The starting design is a nanobody directed at a radical SAM protein from Turicimonas muris. All structures and binding effects described here are computed, and none is measured. Residues are numbered sequentially along each chain, not by an antibody scheme.

Target sequence: LENLLKKRIGLIDGVVFSGGEPLTDPALYEAVQTAKKLGYKIGLHTAGMYPHQLREILPFLDWVGLDIKAPLLERDLYEKVVGKRVHIEKVEESLDDLLESGIPFEVRTTAHPDYLSEEQLLALAMQLKERGVREYALQIYREPPMHTQEHPLPRVGSDYPSNEVLKQLESSFDKFTLRRP

Starting binder: QVQLVESGGGSVQAGGSLRLSCAASGKRFPVAAMGWFRQAPGKEREGVAALIYLFGETYYADSVKGRFTVSLDNAKNTVYLQMNSLKPEDTALYYCAAQRRYRGDQLGEEDYDYWGQGTQVTVSA

Predicted starting complex, target first:
Amino acid sequence: LENLLKKRIGLIDGVVFSGGEPLTDPALYEAVQTAKKLGYKIGLHTAGMYPHQLREILPFLDWVGLDIKAPLLERDLYEKVVGKRVHIEKVEESLDDLLESGIPFEVRTTAHPDYLSEEQLLALAMQLKERGVREYALQIYREPPMHTQEHPLPRVGSDYPSNEVLKQLESSFDKFTLRRP
Amino acid sequence: QVQLVESGGGSVQAGGSLRLSCAASGKRFPVAAMGWFRQAPGKEREGVAALIYLFGETYYADSVKGRFTVSLDNAKNTVYLQMNSLKPEDTALYYCAAQRRYRGDQLGEEDYDYWGQGTQVTVSA
């Protein structure tokens, strides 16, 4: 795990806090303290729902991956993708804090055509670009492991998103990454 | 932008006490540490005390250990320096400073990004 994350995010001798939502784990602050005292670089994956908690540890982070699930102006869609009620203003606050921090971060979106049309992907990208996001990654939905009890969505074909949309995404950000299964 | 405003300076006789305050203001104020520094006339500025926000750890210069205490009031976003048993050599302009991103040297001024204007402390014999 550590080597993979060093490759992807450029951390040397680093730890990335990931999984569900690390900002809800009461042990996170002590873990961050311990890792920093040992000289590790710290990365964090978050859905952005806990801006106060993020702000507290932000001065100690070296990199962040922020999940943004849908266009920020489309609350109903956002909640459909997440599967529960969402206070989008908290995600927006987390994004603003990251933009002001100077800490390297990547915004990431998991995409499936049943949830996110190409028009919606472009709308999201425009919102992120206008806010000053420089690094964006699009992850194409991948079926969960067979033995889980989740209800998987259909496999995504190679025609989503279109090459035209991909070109627009590439031109919109300093760094654009496409991740296919 | 972070703005730091010191207060509580003044004149006191040797053996006396003063409490300095540093109010931090600004939209969204995420810093790693707060520090107190001082500069006597003709001397280089030196670190006196520091507090790391997340961890609650405090650090002191050897010259003030046991006499000075740094503390935090989270509700007021204010850091204090309680200075007891003051000596004439404590006479200096005292600065509050903030470290935006965590770095290892808590008393080194080069690791602090935001600085107040300073408040004068004068200790008479």

The nanobody sits on a largely helical patch, with Ala32, Ile52, Leu54, Phe55 and Tyr102 gathered around the target's Phe60. In CDR1, Pro30 rests on target Arg55 and Pro59. In CDR2, Glu57 hydrogen-bonds to target Gln33 and forms a salt bridge with Lys37. In CDR3, Arg100, Arg101 and Tyr102 hydrogen-bond to the target's backbone. Each trial swaps binder residues in the reference, the best design so far, initially this one.

Trial 1 alters the binder by R101K and Y102F. Its predicted grip on the target loosens. Lys101 gains a salt bridge to target Asp62 but gives up arginine's hydrogen bond to the Leu61 backbone and its contact with Ile103. Phe102, lacking the hydroxyl, stays on target Phe60 but leaves Lys36. Either swap could be responsible.

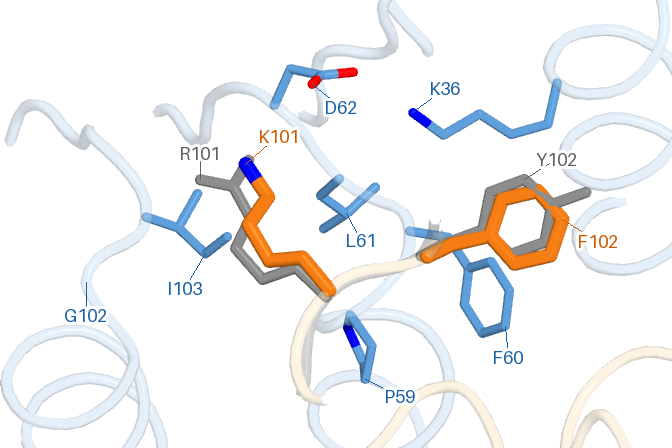
R101K and Y102F near target Lys36, Phe60, Leu61 and Asp62, with old side chains gray, new ones orange and target residues blue. The close-ups each come from a single predicted structure, whose polar contacts are dashed; the discussion ignores those that don't recur across predictions.

Trial 2 combines R28F, F55W and R100T. Predicted affinity class: severely compromised. The variant cannot be placed reliably, so its contacts are unknown. Arg28 has no steady partner in the reference, but tryptophan may crowd the space by target Gln33 and Phe60, and threonine is probably too short for Arg100's bonds to the target backbone at Glu100 and Ser101.

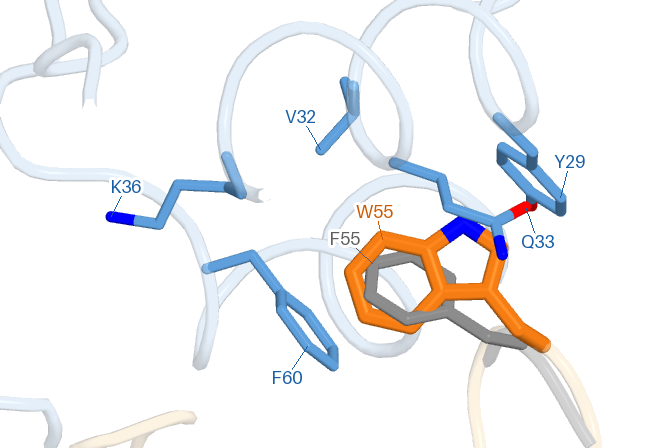
F55W laid onto the reference pose, beside target Tyr29, Gln33 and Phe60.

Trial 3 builds the R28Y, I52A variant from the reference. It is modelled as the weaker binder, with an uncertain pose. Alanine removes most of the side chain that Ile52 lays against target Phe60, a plausible cost, though the swap at 28 may contribute.

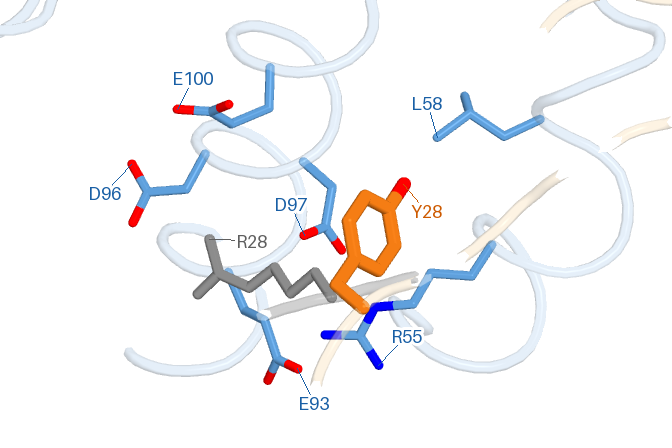
R28Y near target Arg55, Asp97 and Glu100.

In trial 4, R28T, F55D and E57D are expected to lower affinity. No dependable pose emerges. Asp55 puts a charge where a ring lay against target Gln33 and Phe60, which is probably unfavorable, but the three swaps cannot be separated.

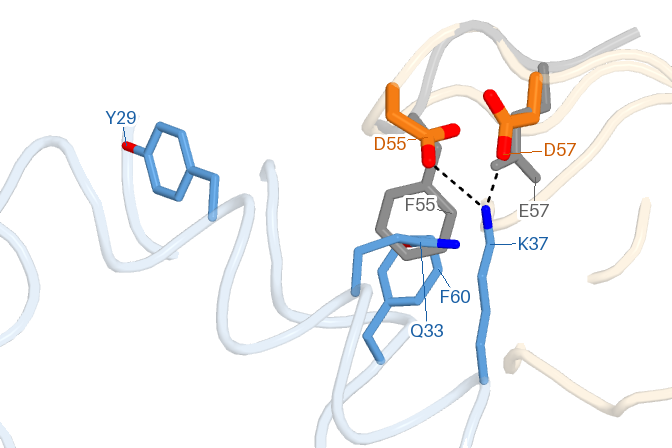
F55D and E57D beside target Tyr29, Gln33, Lys37 and Phe60.

Trial 5 changes the binder by F55L alone. Its modelled grip tightens. Leucine leaves target Phe60, keeps Gln33, and adds contacts with Tyr29 and Glu30 and a backbone hydrogen bond to Gln33. The smaller, branched side chain seems to fit this helix better than a flat ring. This variant becomes the reference.

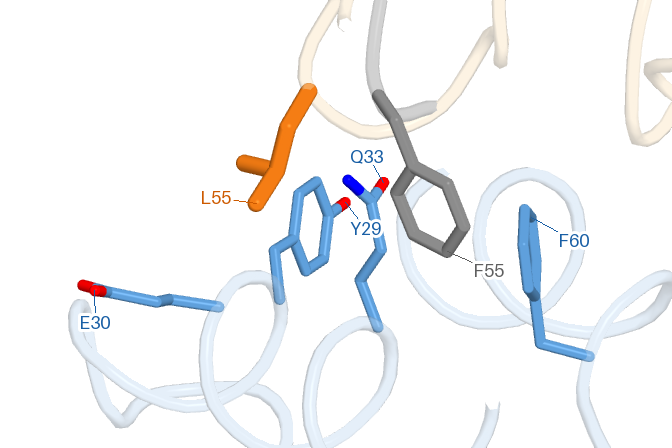
F55L among target Tyr29, Glu30, Gln33 and Phe60.

Trial 6 makes the swap R101I. Predicted affinity class: compromised. Isoleucine still touches target Ile103, but its side chain cannot donate a hydrogen bond to the Leu61 backbone. Nonpolar contact alone apparently does not replace arginine's long, polar reach.

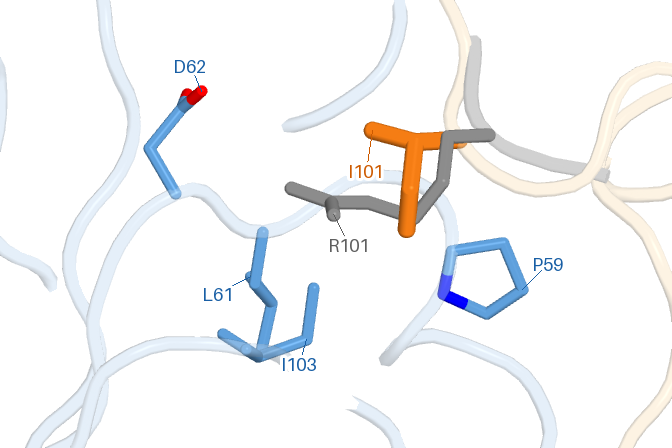
R101I near target Leu61, Asp62 and Ile103.

Trial 7 derives the L55T, Y102S variant from the reference. It is predicted to bind more weakly. Thr55 touches only target Gln33, losing Tyr29, Glu30 and the backbone hydrogen bond. Ser102 keeps target Pro59 and Phe60 but no longer reaches Lys36, and the binder's Glu57 loses its bond to Gln33. Both smaller side chains seem to thin the interface.

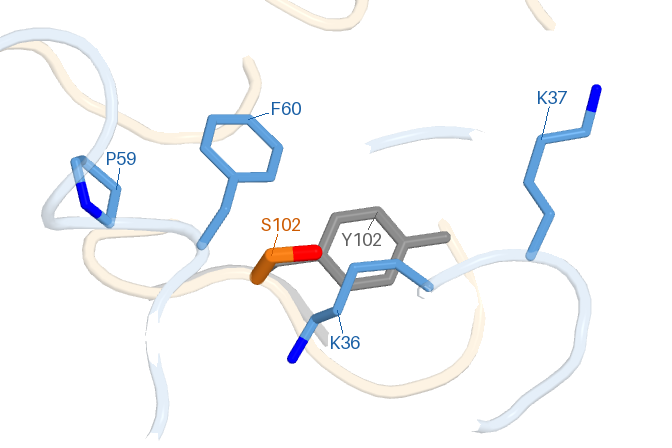
Y102S beside target Lys36, Pro59 and Phe60.

In trial 8, P30V, V31L and I52L are expected to raise affinity. Val30 lies on target Arg55 and Pro59, where the reference's proline meets Arg55 and Glu56. Position 31 only grazes target Pro59, before and after. Leu52 adds target Gln33 to Phe60, and the binder's Tyr59 gains a hydrogen bond to Lys37. Better nonpolar fit may explain the gain, though no swap is isolated. All three carry into the new reference.

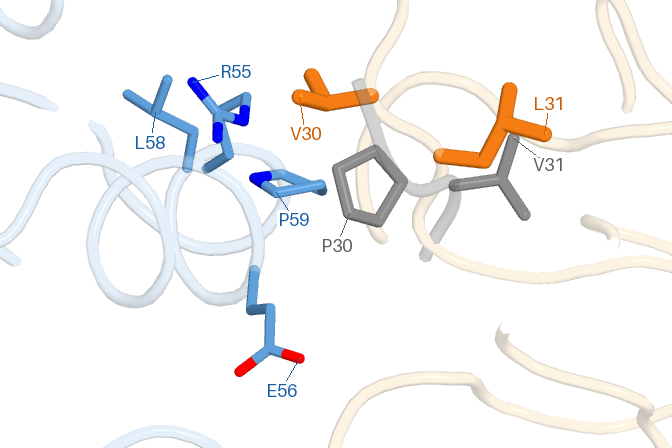
P30V and V31L near target Arg55, Glu56 and Pro59.

Trial 9 modifies the binder by L52V. Its computed hold on the target slackens. Valine keeps target Phe60 but falls short of Gln33, and the bond from binder Tyr59 to Lys37 disappears. New contacts of binder Phe29 with target Ser101, and binder Arg101 with target Ile103, do not compensate. Leucine's extra length appears to matter.

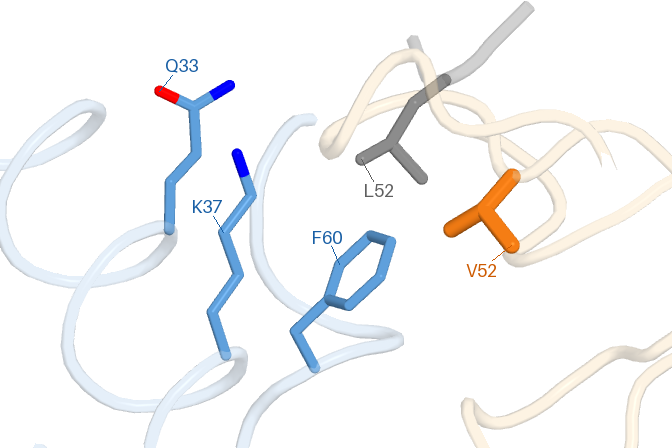
L52V beside target Gln33, Lys37 and Phe60.

Trial 10 makes the swap L55F. Predicted affinity class: sharply compromised. Leucine sits against target Glu30 and Gln33, whereas the restored ring leaves the binder without a trustworthy pose. This agrees with trial 5 and suggests that the ring suits the revised surroundings even less.

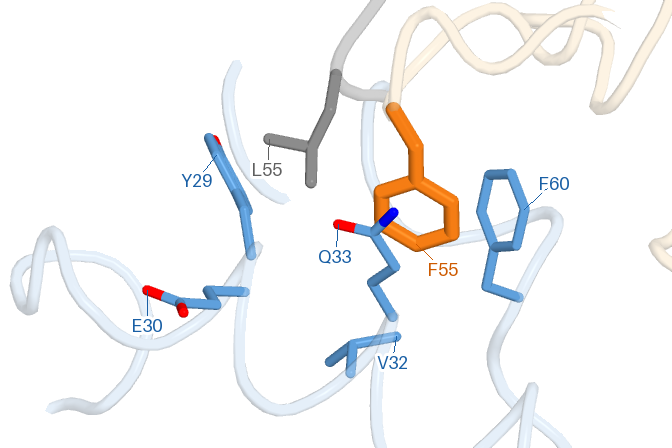
L55F among target Tyr29, Glu30, Gln33 and Phe60.

Trial 11 builds the R28H, R101V variant. It is modelled as much the weaker binder, and its placement is unresolved. In the current reference, Arg28 forms a salt bridge with target Asp97 and touches Glu100, while Arg101 only brushes the target around Leu61. Losing two positive charges near acidic residues may hurt, and valine echoes the nonpolar swap of trial 6.

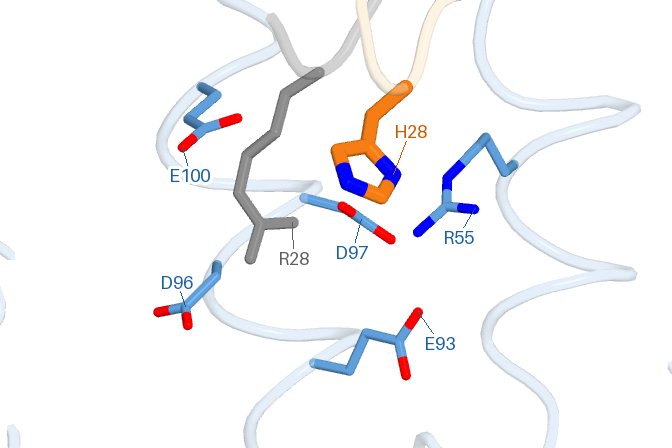
R28H near target Arg55, Asp97 and Glu100.

In trial 12, E57D and G104P are expected to increase affinity. Asp57 keeps glutamate's hydrogen bond to target Gln33 and salt bridge with Lys37, and position 104 has no steady partner either way. The contacts do not explain the gain, though a shorter acid or a proline-stiffened CDR3 might lose less freedom on binding. Both swaps join the reference.

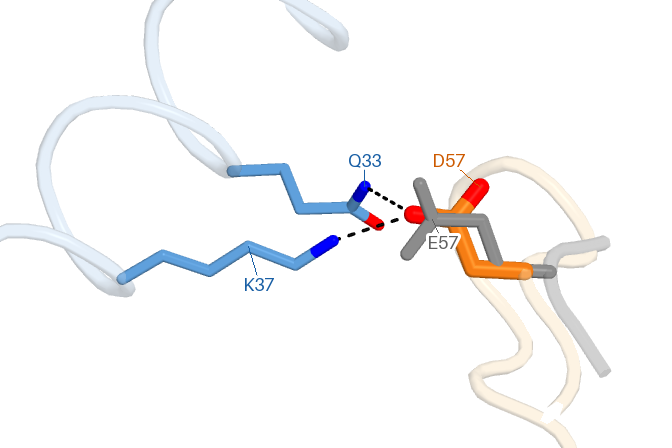
E57D beside target Gln33 and Lys37.

Trial 13 alters the binder by A32V and Y102R. Its predicted grip loosens greatly, and no reliable pose is found. Both original residues lie against target Phe60. Valine may be too bulky there, and arginine would replace a ring with a positive charge beside target Lys36.

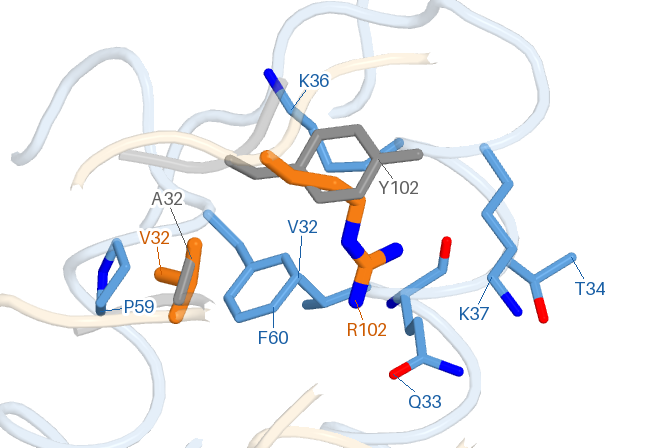
Y102R and A32V laid onto the reference pose, near target Lys36, Lys37 and Phe60.

Trial 14 pairs R28T with D111T. Predicted affinity class: essentially unaltered. Thr28 gives up salt bridges to target Asp97 and Glu100, but also escapes a like charge at Arg55, so the effects may cancel. Position 111 has no steady contact either way, and binder Val30 shifts from target Pro59 to Glu56. The reference stays as it is.

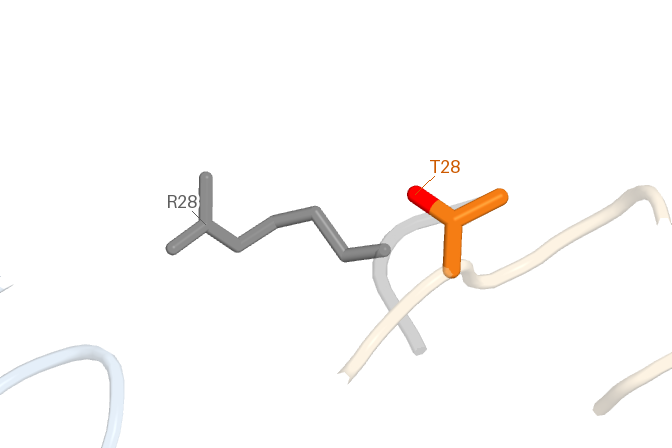
R28T with the old binder laid onto the new pose, and no target residue close enough to draw.

Trial 15 derives the L55M, D57E, Y59P variant from the reference. It is predicted to bind far more weakly, with no settled pose. The swaps touch three CDR2 residues that together engage target Tyr29, Glu30, Gln33 and Lys37. Proline cannot make tyrosine's hydrogen bond to Lys37 and may distort the strand, but its share of the loss is unknown.

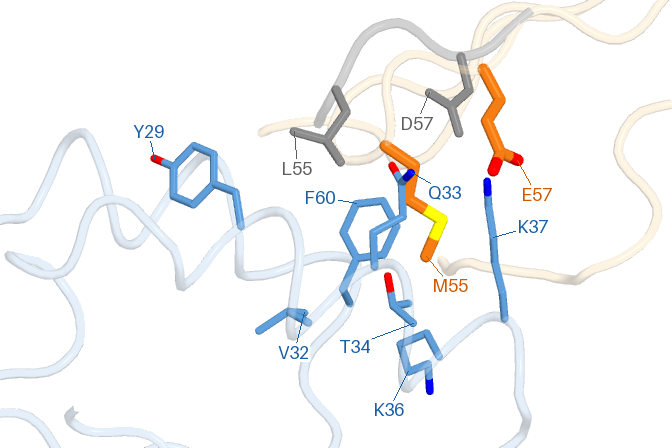
L55M and D57E laid onto the reference pose, near target Tyr29, Gln33 and Lys37.

In trial 16, L31S, L52Y and Y102T are expected to lower affinity steeply. The pose is again uncertain. Leu31 only skims target Pro59, so the likelier causes are a bulky tyrosine where Leu52 meets target Gln33 and the loss of the ring spanning target Lys36 and Phe60.

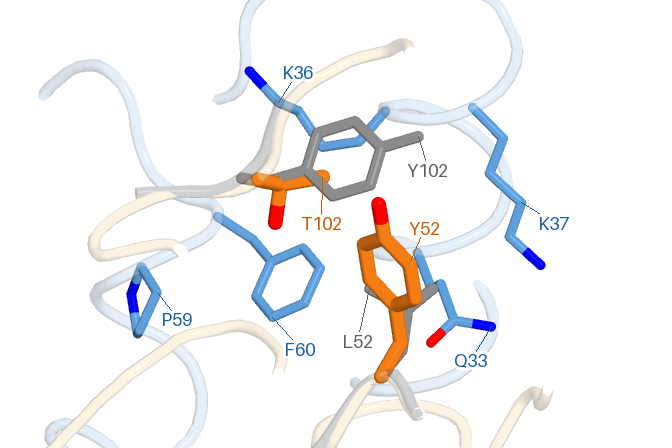
Y102T and L52Y laid onto the reference pose, near target Gln33, Lys36 and Phe60.

Trial 17 changes the binder by L31V, D57Q and Y102W. Its modelled grip weakens. Position 31 stays marginal. Gln57 hydrogen-bonds to target Gln33 and Lys37 but, being neutral, forfeits the salt bridge. Trp102 keeps tyrosine's contacts and adds target Lys37. The lost charge may outweigh that addition, or the larger ring may itself fit poorly.

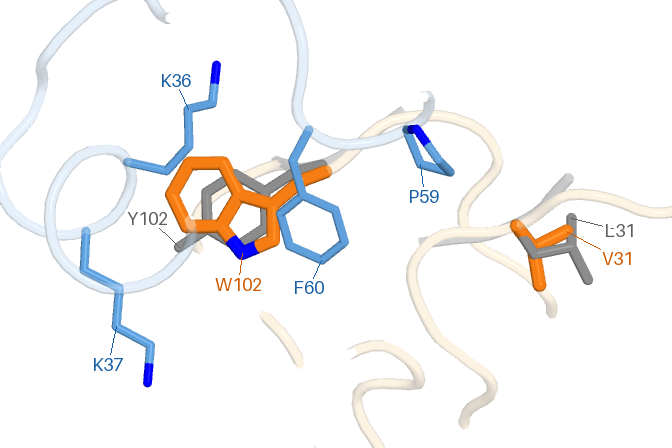
Y102W and L31V near target Lys36, Lys37, Pro59 and Phe60.

The best design overall is that of trial 12, carrying P30V, V31L, I52L, F55L, E57D and G104P. It is predicted to bind far better than the start, with moderate confidence in the modelled interface.

Final binder: QVQLVESGGGSVQAGGSLRLSCAASGKRFVLAAMGWFRQAPGKEREGVAALLYLLGDTYYADSVKGRFTVSLDNAKNTVYLQMNSLKPEDTALYYCAAQRRYRPDQLGEEDYDYWGQGTQVTVSA

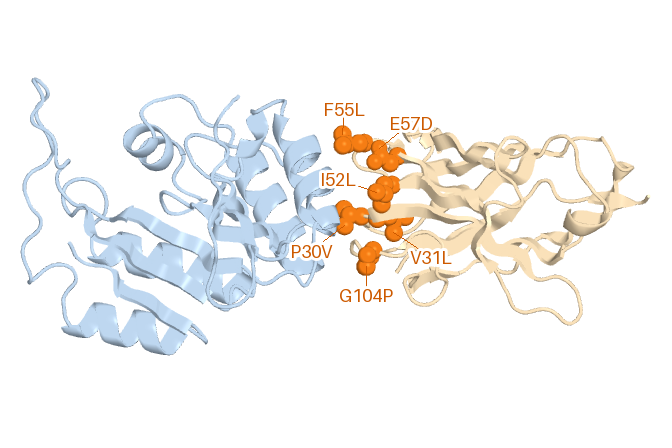
The final complex, with the target pale blue, the binder pale orange and side chains that differ from the start as orange spheres.

The predictions favor medium-sized nonpolar side chains along the target's Tyr29–Gln33 helix. The clearest evidence is for leucine at binder positions 52 and 55, each preferred in a single-swap comparison. Binder Ala32, Leu54 and Tyr102 cover target Phe60, and Val30 rests on Arg55 and Pro59. Tyr102 also reaches target Lys36 and bonds to the Pro59 backbone; every variant replacing it fares worse, though always with other swaps present.

Around this core, the models favor an acid at binder 57 facing target Gln33 and Lys37, supported by Tyr59, and arginine at binder 101 for the target's Leu61 backbone and Asp62. Binder Arg100 adds another backbone bond, while Arg28's salt bridges appear dispensable. The predictions argue against an aromatic ring at binder 55, a shorter side chain at 52 and a nonpolar one at 101. Less certainly, they also disfavor bulk at 32, a ring at 52 and loss of the charge at 57.